# Reading an antibody interface with an L,D-transpeptidase domain

The target is an L,D-transpeptidase catalytic domain-containing protein from Bacillota.

Target sequence: MAYQIFISVGKKRMTVTRNGRTIRRYPIAVGKMLTPTPVGTYTIINKQPNPGGPFGVMWMGLSAPHYGIHGTNDPSSIGKNVSKGCIRMFNKDVLELSRMVPVGTRVYIGR

Starting antibody Fv, numbered sequentially along each chain: VH: QVQLVQSGAEVKKPGSSVKVSCKASGGTIRQRLISWVRQAPGQGLEWMGGISIEPEFTNYAQKFQGRVTITADESSAYMELSSLRSEDTAVYYCATDEDTSDSTVFDYWGQGTLVTVSS VL: DIQMTQSPSTLSASVGDRVTITCRASQNLYNPLAWYQQKPGKAPNLLIYKASNLHTGVPSRFSGSGSGTEFTLTISSLQPDDLATYYCQQSFRGDTFGQGTKVEVK

Structure prediction before any mutation:
């Protein structure tokens, strides 16, 4: 099984593919103008369940230092440019994602 | 399984632009990530950028940001490089991975397109 | 940026020799490292992916190993068909190729 994660900063959407086919789409929050989510190609390097606070129920680190995909304690932020650059998801969505994709999954962040 | 067929060699003047095409034979590129990689004479491989139509994604290497534009349709990807210089003389490849592969690699390559930039 | 440095740049060997090519990353990688073979006038061909997995149709004399910052491509018994330039590629953050190792006949 080959999973890939595509993030559109402009659309505030995550698309997950498996073997080249879209299997999930999630709404996300992305970075503010002064702290933008970094465009590029990355890899999931770790997972930390229950990191607490603003990270909600799951943190998945990216190969860009200090950036990750995580849950939230503020669900109203989803769909907005509000973070310091990390990708925020609803807690139910980030839990589903974390069970689906392994460490080492490629993450493509585009406009 | 997929064959990538590229447009023919080009000779260009400094300051002009070149657009190289890459067509998938017998199929579609709609759900593939197509990358462009170049190789100057006697030099190594250099990733330039990549595109996916579905999911929508485009990214460029920082070195080429502002000079490269990569586009695609159902069957073909295109790489346009502007403000050409003599050091842009290279063979330009398109490449993709197998859509069922769990790797982040290029297992299908076009035949290459020589672009020569000379006055 | 993650830099990839190959050694040696050129390697002379005889048919039947064991050949070892090293690729070093400027920072720790997980497993997304690949090896390619390129013959003159041809596009590269994938040999190894995820550091150690042999690509379909690649002869078993090729193997890959390593982790972290150091990765090795080994040809257990060099054949005439193996005379080529070899490249490593990381895809941990962005995509970066090594500068290449040319394998020549002694």
């Amino acid at each position: 099984m080959a999973y890939q994660i595509f993030i559109s900063v402009g659309k505030k959407r995550m698309t997950v593919t498996r073997n080249g086919r879209t299997i999930r789409r999630y709404p996300i929050a992305v970075g503010k103008m002064l702290t933008p989510t970094p465009v590029g190609t990355y890899t999931i390097i770790n997972k930390q369940p229950n990191p607490g606070g603003p990270f909600g129920v799951m943190w998945m680190g990216l190969s860009a230092p200090h950036y990750g995909i995580h849950g939230t304690n503020d669900p109203s932020s989803i769909g907005k440019n509000v973070s310091k650059g990390c990708i925020r998801m609803f807690n139910k969505d980030v839990l589903e994602l974390s069970r689906m994709v392994p460490v080492g999954t490629r993450v493509y962040i585009g406009r | 399984q997929v064959q990538l067929v590229q447009s023919g060699a080009e000779v260009k003047k400094p300051g002009s632009s070149v657009k190289v095409s890459c067509k998938a034979s017998g199929g579609t590129i709609r759900q593939r990530l197509i990358s462009w990689v170049r190789q100057a004479p006697g030099q190594g491989l250099e990733w330039m950028g990549g595109i996916s139509i579905e999911p929508e994604f485009t990214n460029y290497a920082q070195k080429f940001q502002g000079r490269v534009t990569i586009t695609a349709d159902e069957s073909s990807a295109y790489m346009e490089l502007s403000s050409l210089r003599s050091e842009d003389t290279a063979v330009y490849y398109c490449a993709t991975d197998e859509d069922t592969s769990d790797s982040t690699v290029f297992d299908y390559w076009g035949q290459g397109t020589l672009v020569t930039v000379s006055s | 940026d993650i830099q990839m440095t190959q050694s040696p740049s050129t390697l002379s060997a005889s048919v039947g020799d064991r050949v070892t090519i090293t690729c070093r990353a400027s920072q720790n990688l997980y497993n997304p490292l690949a090896w390619y073979q390129q013959k003159p006038g041809k596009a590269p061909n994938l040999l190894i992916y995820k550091a150690s997995n042999l690509h379909t149709g690649v002869p078993s004399r090729f193997s890959g190993s390593g982790s972290g910052t150091e990765f090795t491509l080994t040809i257990s018994s060099l054949q005439p068909d193996d005379l080529a330039t070899y490249y490593c590629q990381q895809s941990f953050r962005g995509d970066t190729f090594g500068q290449g190792t040319k394998v020549e006949v002694k």

All structures and binding changes here are computed predictions, not laboratory measurements.

## Candidate 1

Q: Heavy-chain T58, in CDR-H2, makes no consistent contact with the target. What does T58D do?

A: Predicted affinity stays about level, so the starting design is kept. The aspartate only grazes target G110, probably too peripheral a contact to matter.

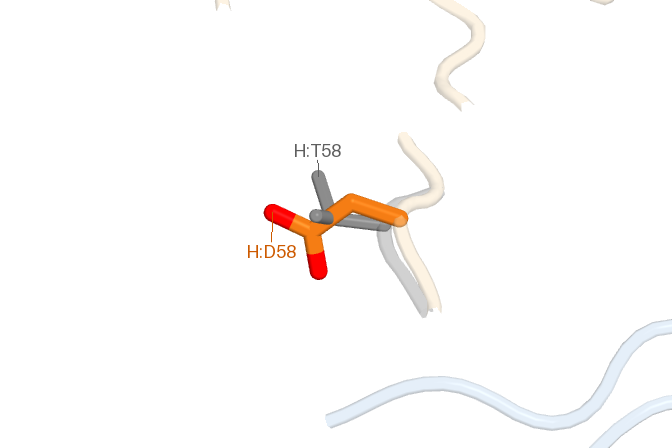
Heavy-chain T58D has no target residue near enough to draw; close-ups show old side chains in gray, new ones in orange and target residues in blue. Throughout, dashed lines are the polar contacts of just the one model drawn; the text counts only contacts that most of the models share.

## Candidate 2

Q: In CDR-L3, light-chain S91 and F92 both hydrogen-bond through their backbones to target T43. F92 also bonds to S63 and lies against T43, I45 and S63. How do S91A and F92M fare together?

A: Predicted affinity decreases sharply, and both are discarded. No reliable binding arrangement emerges. Losing the aromatic ring may unsettle the loop, but the two replacements cannot be judged separately.

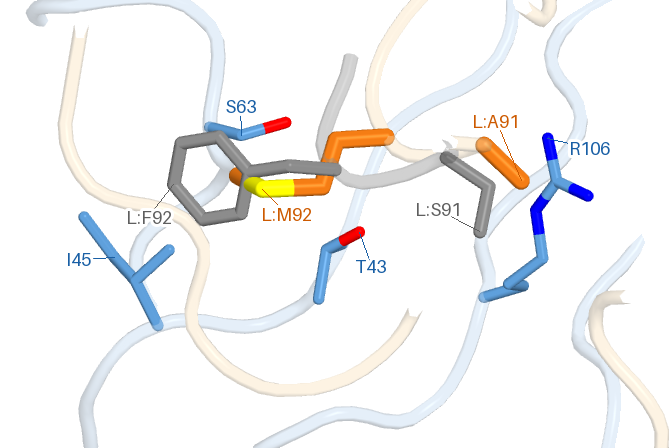
Light-chain S91A and F92M, overlaid on the earlier design's pose, with target T43, I45, S63 and R106.

## Candidate 3

Q: Heavy-chain T100, in CDR-H3, brushes target N19, while light-chain S91 has its backbone bond to T43. What follows from heavy-chain T100F with light-chain S91H?

A: Predicted affinity hardly moves, and neither is kept. F100 meets target N19 and G20, and H91 adds packing and hydrogen bonds with R106. Heavy-chain E54 loses its bond to target T22, so gains and losses may cancel.

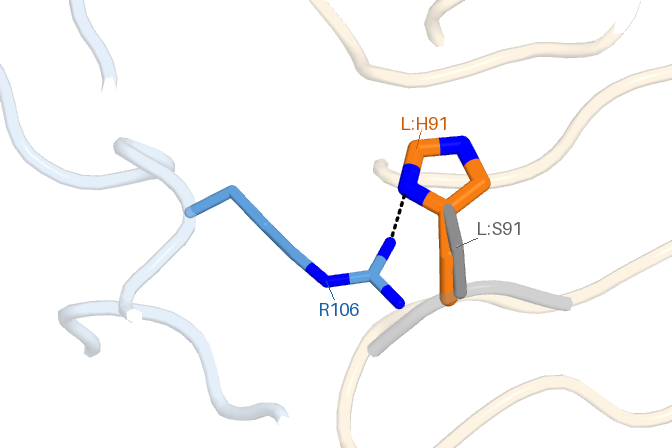
Light-chain S91H beside target R106.

## Candidate 4

Q: Light-chain F92 rests on target T43, I45 and S63. Its neighbor R93 lies against Y42 and S63 and bonds to the S63 backbone. What happens with F92L and R93K?

A: There is a large decrease in predicted affinity, and the pair is dropped. The complex cannot be modelled with confidence. Though both replacements look conservative, this loop may need the flat ring, arginine's guanidinium group, or both.

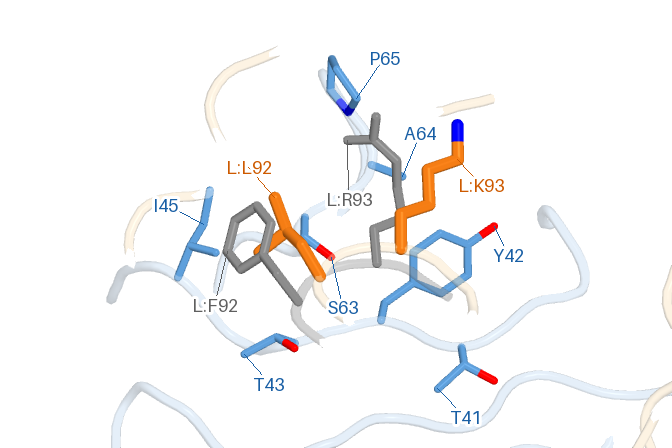
Light-chain F92L and R93K with target residues including Y42, T43, I45 and S63.

## Candidate 5

Q: Heavy-chain S52, in CDR-H2, only just reaches target F6. What is the effect of S52H?

A: Predicted affinity increases, making this the best design so far. Histidine settles against F6, plausibly covering hydrophobic surface that serine leaves open. The gain comes despite lost hydrogen bonds from heavy-chain E54 to target T22 and from light-chain S91 to T43.

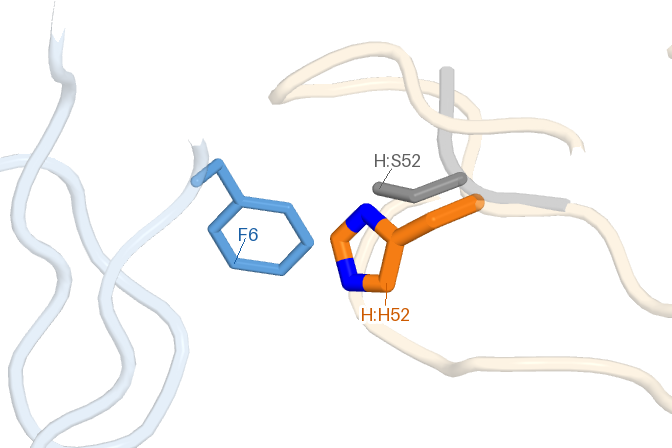
Heavy-chain S52H next to target F6.

## Candidate 6

Q: Heavy-chain H52 now sits against target F6. How does H52M compare?

A: With methionine, predicted affinity decreases, so histidine stays. M52 still contacts F6, and heavy-chain T104 even gains a hydrogen bond to target Y108. The contacts do not explain the loss, though a rigid ring may fit F6 better than a flexible chain.

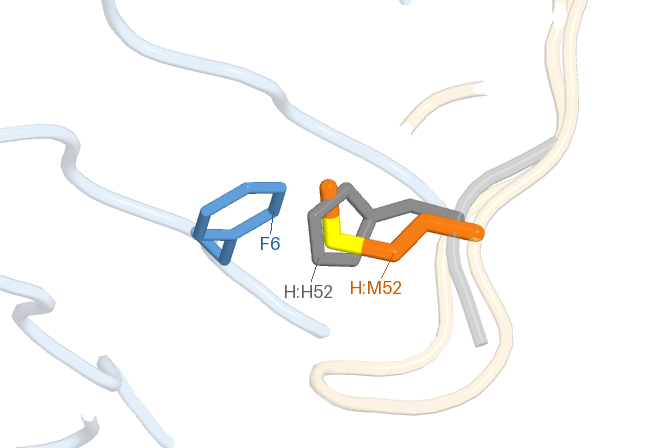
Heavy-chain H52M next to target F6.

## Candidate 7

Q: Heavy-chain P55, in CDR-H2, touches target F6, T15 and T17, and heavy-chain T104, in CDR-H3, touches R106. What comes of P55A with T104Y?

A: The pair increases predicted affinity and is carried forward. A55 keeps only F6, while Y104 lies along R106 and bonds to its backbone. Heavy-chain H52 reaches target G20, and E54 trades its R25 salt bridge for contacts with R21 and T22. Light-chain F92 and R93 each lose a hydrogen bond. The interface seems to resettle, and neither replacement can take sole credit.

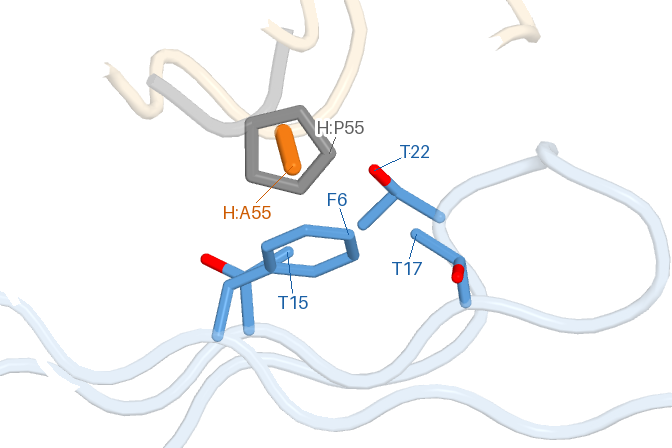
Heavy-chain P55A with target F6, T15, T17 and T22.

## Candidate 8

Q: In the best design so far, the backbone of light-chain S91 hydrogen-bonds to target R106. What does S91I bring?

A: A decrease in predicted affinity leaves serine in place. Isoleucine contacts target T41 instead. Light-chain F92 gains target Y42 but loses its packing and backbone bond with T43, suggesting that the branched side chain shifts the loop.

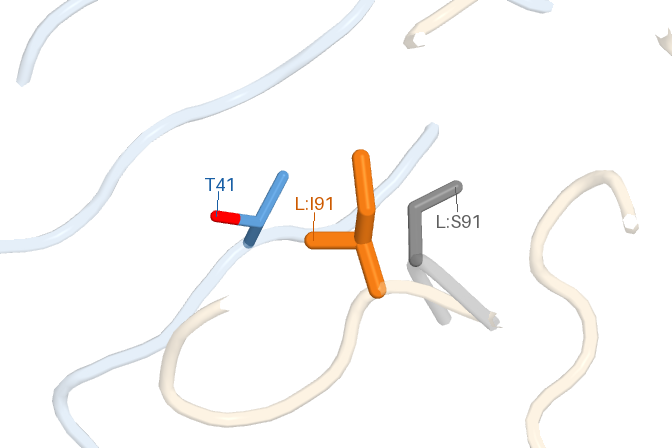
Light-chain S91I near target T41, with the old binder overlaid on the new pose.

## Candidate 9

Q: Heavy-chain F57, in CDR-H2, nestles among target F6, Y108, I109 and G110. How does the design respond to F57N?

A: Predicted affinity decreases steeply, so phenylalanine remains. Asparagine keeps F6 and bonds to the target I7 backbone, but gives up Y108, I109 and G110. Heavy-chain E54 also loses its bonds to T22. A small polar amide is probably a poor substitute for a ring on this hydrophobic patch.

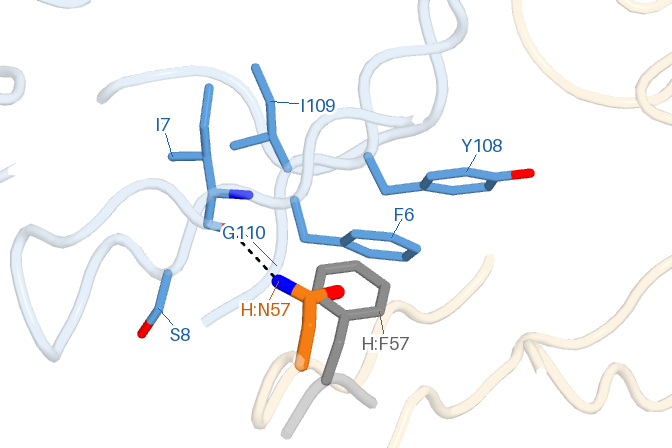
Heavy-chain F57N with target residues including F6, I7, Y108, I109 and G110.

## Candidate 10

Q: Heavy-chain Q31, in CDR-H1, leans on target G20. What changes with Q31Y?

A: This candidate increases predicted affinity and becomes the best design so far. Tyrosine spans target G20 and R21, plausibly because a broad ring suits both an exposed glycine and a long arginine. Heavy-chain D99 gains a salt bridge to R21, and heavy-chain Y104 and light-chain R93 bond to the backbones of target Y3 and S63, respectively. Heavy-chain Q65 loses touch with R111.

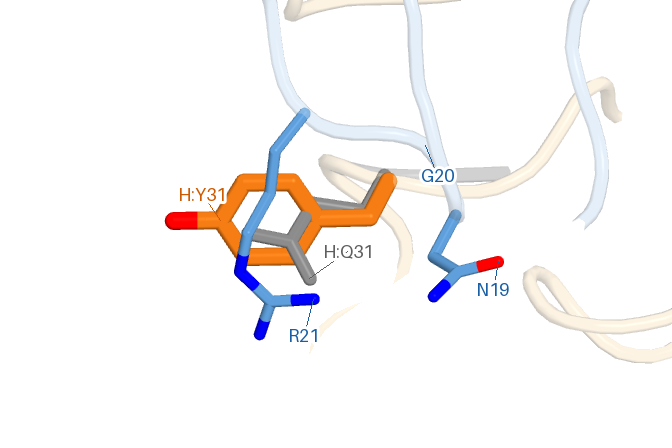
Heavy-chain Q31Y with target N19, G20 and R21.

## Candidate 11

Q: Heavy-chain T100 now rests against target N19. Where does T100Y lead?

A: Predicted affinity decreases, and threonine is retained. Tyrosine reaches no new partner, while the heavy-chain D99 salt bridge to target R21 and a backbone bond from light-chain G94 to R106 disappear. Bulk alone is a doubtful explanation, since phenylalanine was tolerated here in a different pairing.

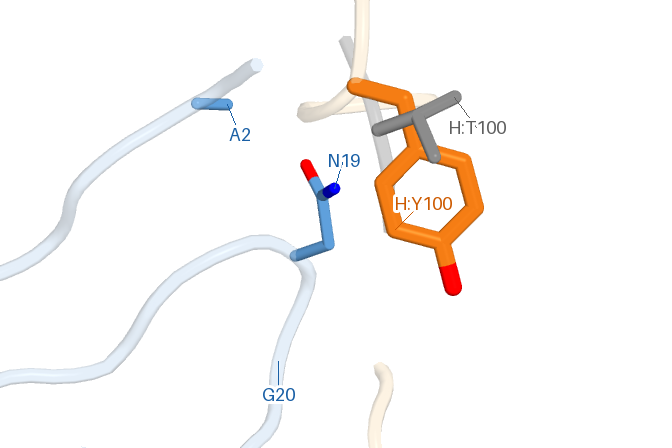
Heavy-chain T100Y with target A2, N19 and G20.

## Candidate 12

Q: Heavy-chain D99, in CDR-H3, touches target N19 and forms a salt bridge with R21. Light-chain P32, in CDR-L1, has no lasting target contact. What do heavy-chain D99P and light-chain P32F do together?

A: Together they increase predicted affinity, and both are adopted. P99 keeps N19 without the salt bridge, and heavy-chain Y31 now hydrogen-bonds to R21. F32 reaches target T43 and G104. Added packing or a stiffer CDR-H3 could be responsible, but their shares are unknown.

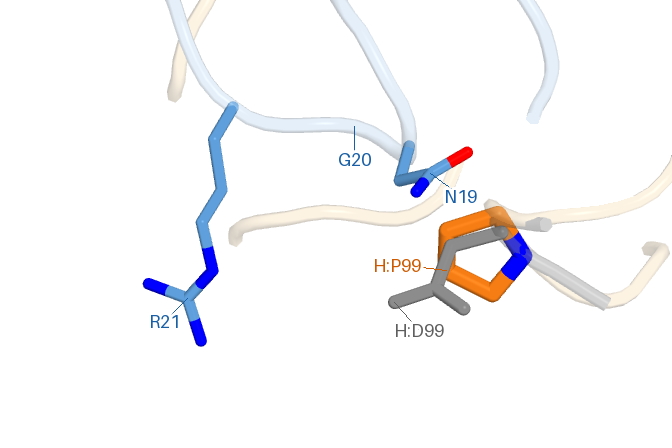
Heavy-chain D99P with target N19, G20 and R21.

## Candidate 13

Q: Light-chain F92 lies against target T43, I45 and S63, with backbone bonds to T43 and S63. What is the result of F92Y?

A: Predicted affinity is essentially unchanged, and F92 stays. Tyrosine preserves both bonds and the packing with I45 and S63, though not with T43. This fits the idea that the position favors an aromatic ring.

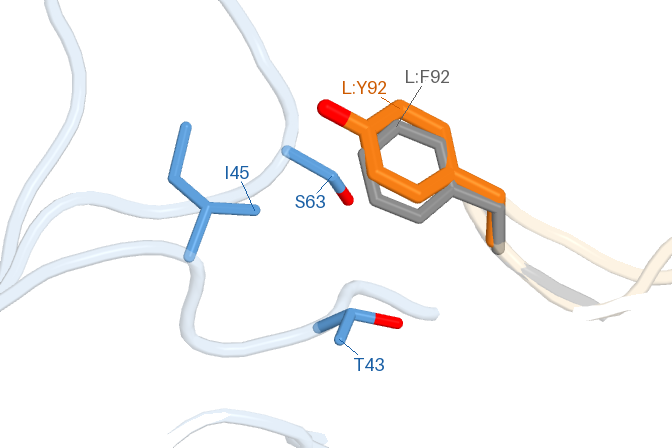
Light-chain F92Y with target T43, I45 and S63.

## Candidate 14

Q: Heavy-chain L33, in CDR-H1, contacts target Y108. Heavy-chain Y104 lies along R106 and bonds to the backbones of Y3 and R106. How do L33V and Y104N fare?

A: Little changes in predicted affinity, so the pair is set aside. V33 touches both Y108 and F6, while N104 keeps R106 but loses the hydrogen bonds. Either those bonds matter little or valine compensates.

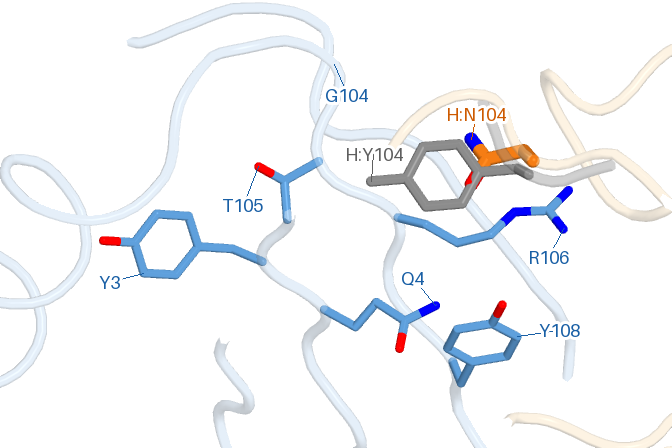
Heavy-chain Y104N with target residues including Y3, R106 and Y108.

## Candidate 15

Q: Heavy-chain T100 still sits against target N19. What about T100S?

A: Predicted affinity holds steady, and the replacement is not kept. Serine only skims target M1, A2 and N19, suggesting that threonine's packing contributes little.

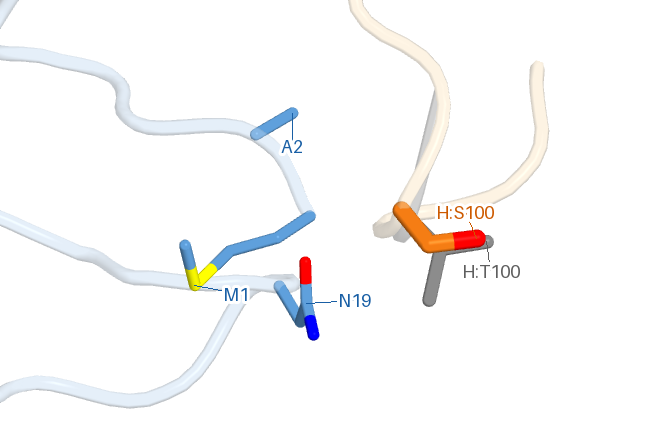
Heavy-chain T100S with target M1, A2 and N19.

## Candidate 16

Q: Heavy-chain Y104 contacts target R106 and bonds to the Y3 and R106 backbones. What does Y104V do alone?

A: It leaves predicted affinity about the same, and tyrosine is retained. Valine touches R106 without either bond. As asparagine also hinted, those bonds appear dispensable in this design.

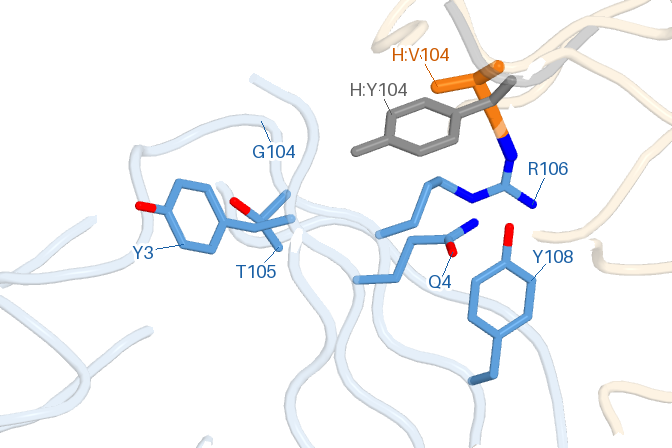
Heavy-chain Y104V with target residues including Y3, R106 and Y108.

## What this target wants

The best design overall is candidate 12: VH: QVQLVQSGAEVKKPGSSVKVSCKASGGTIRYRLISWVRQAPGQGLEWMGGIHIEAEFTNYAQKFQGRVTITADESSAYMELSSLRSEDTAVYYCATDEPTSDSYVFDYWGQGTLVTVSS VL: DIQMTQSPSTLSASVGDRVTITCRASQNLYNFLAWYQQKPGKAPNLLIYKASNLHTGVPSRFSGSGSGTEFTLTISSLQPDDLATYYCQQSFRGDTFGQGTKVEVK

It carries heavy-chain Q31Y, S52H, P55A, D99P and T104Y, plus light-chain P32F. Its interface is confidently modelled, and its predicted affinity is far higher than at the start.

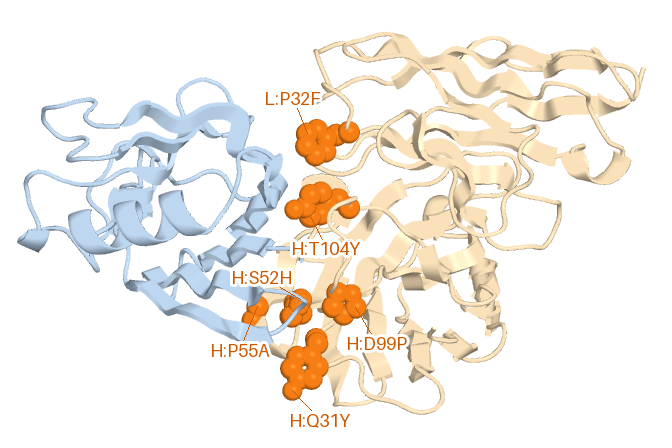
The final complex, with the target in pale blue, the binder in pale orange and side chains that differ from the start as orange spheres.

The predictions favor rings at the main contacts. Heavy-chain F57 covers the target strand surface around F6 and Y108, with heavy-chain H52 against F6 and Y31 over G20 and R21. Light-chain position 92 accepts phenylalanine or tyrosine against target I45 and S63. Light-chain F32 adds contact nearby, though it is only tested in a pair.

Polar contacts surround these rings. Heavy-chain E56 pairs with target K11, R13 and R25, and light-chain D95 with R106, so acids look suitable there, although neither is varied. CDR-L3 backbone bonds reach target T41, T43, S63 and R106. Heavy-chain position 104 is permissive, and position 100 accepts threonine or serine.

The predictions argue against asparagine at heavy-chain 57, methionine at 52, tyrosine at 100 and isoleucine at light-chain 91. They also counsel caution in removing the light-chain 92 ring, since both paired replacements that do so sharply decrease predicted affinity.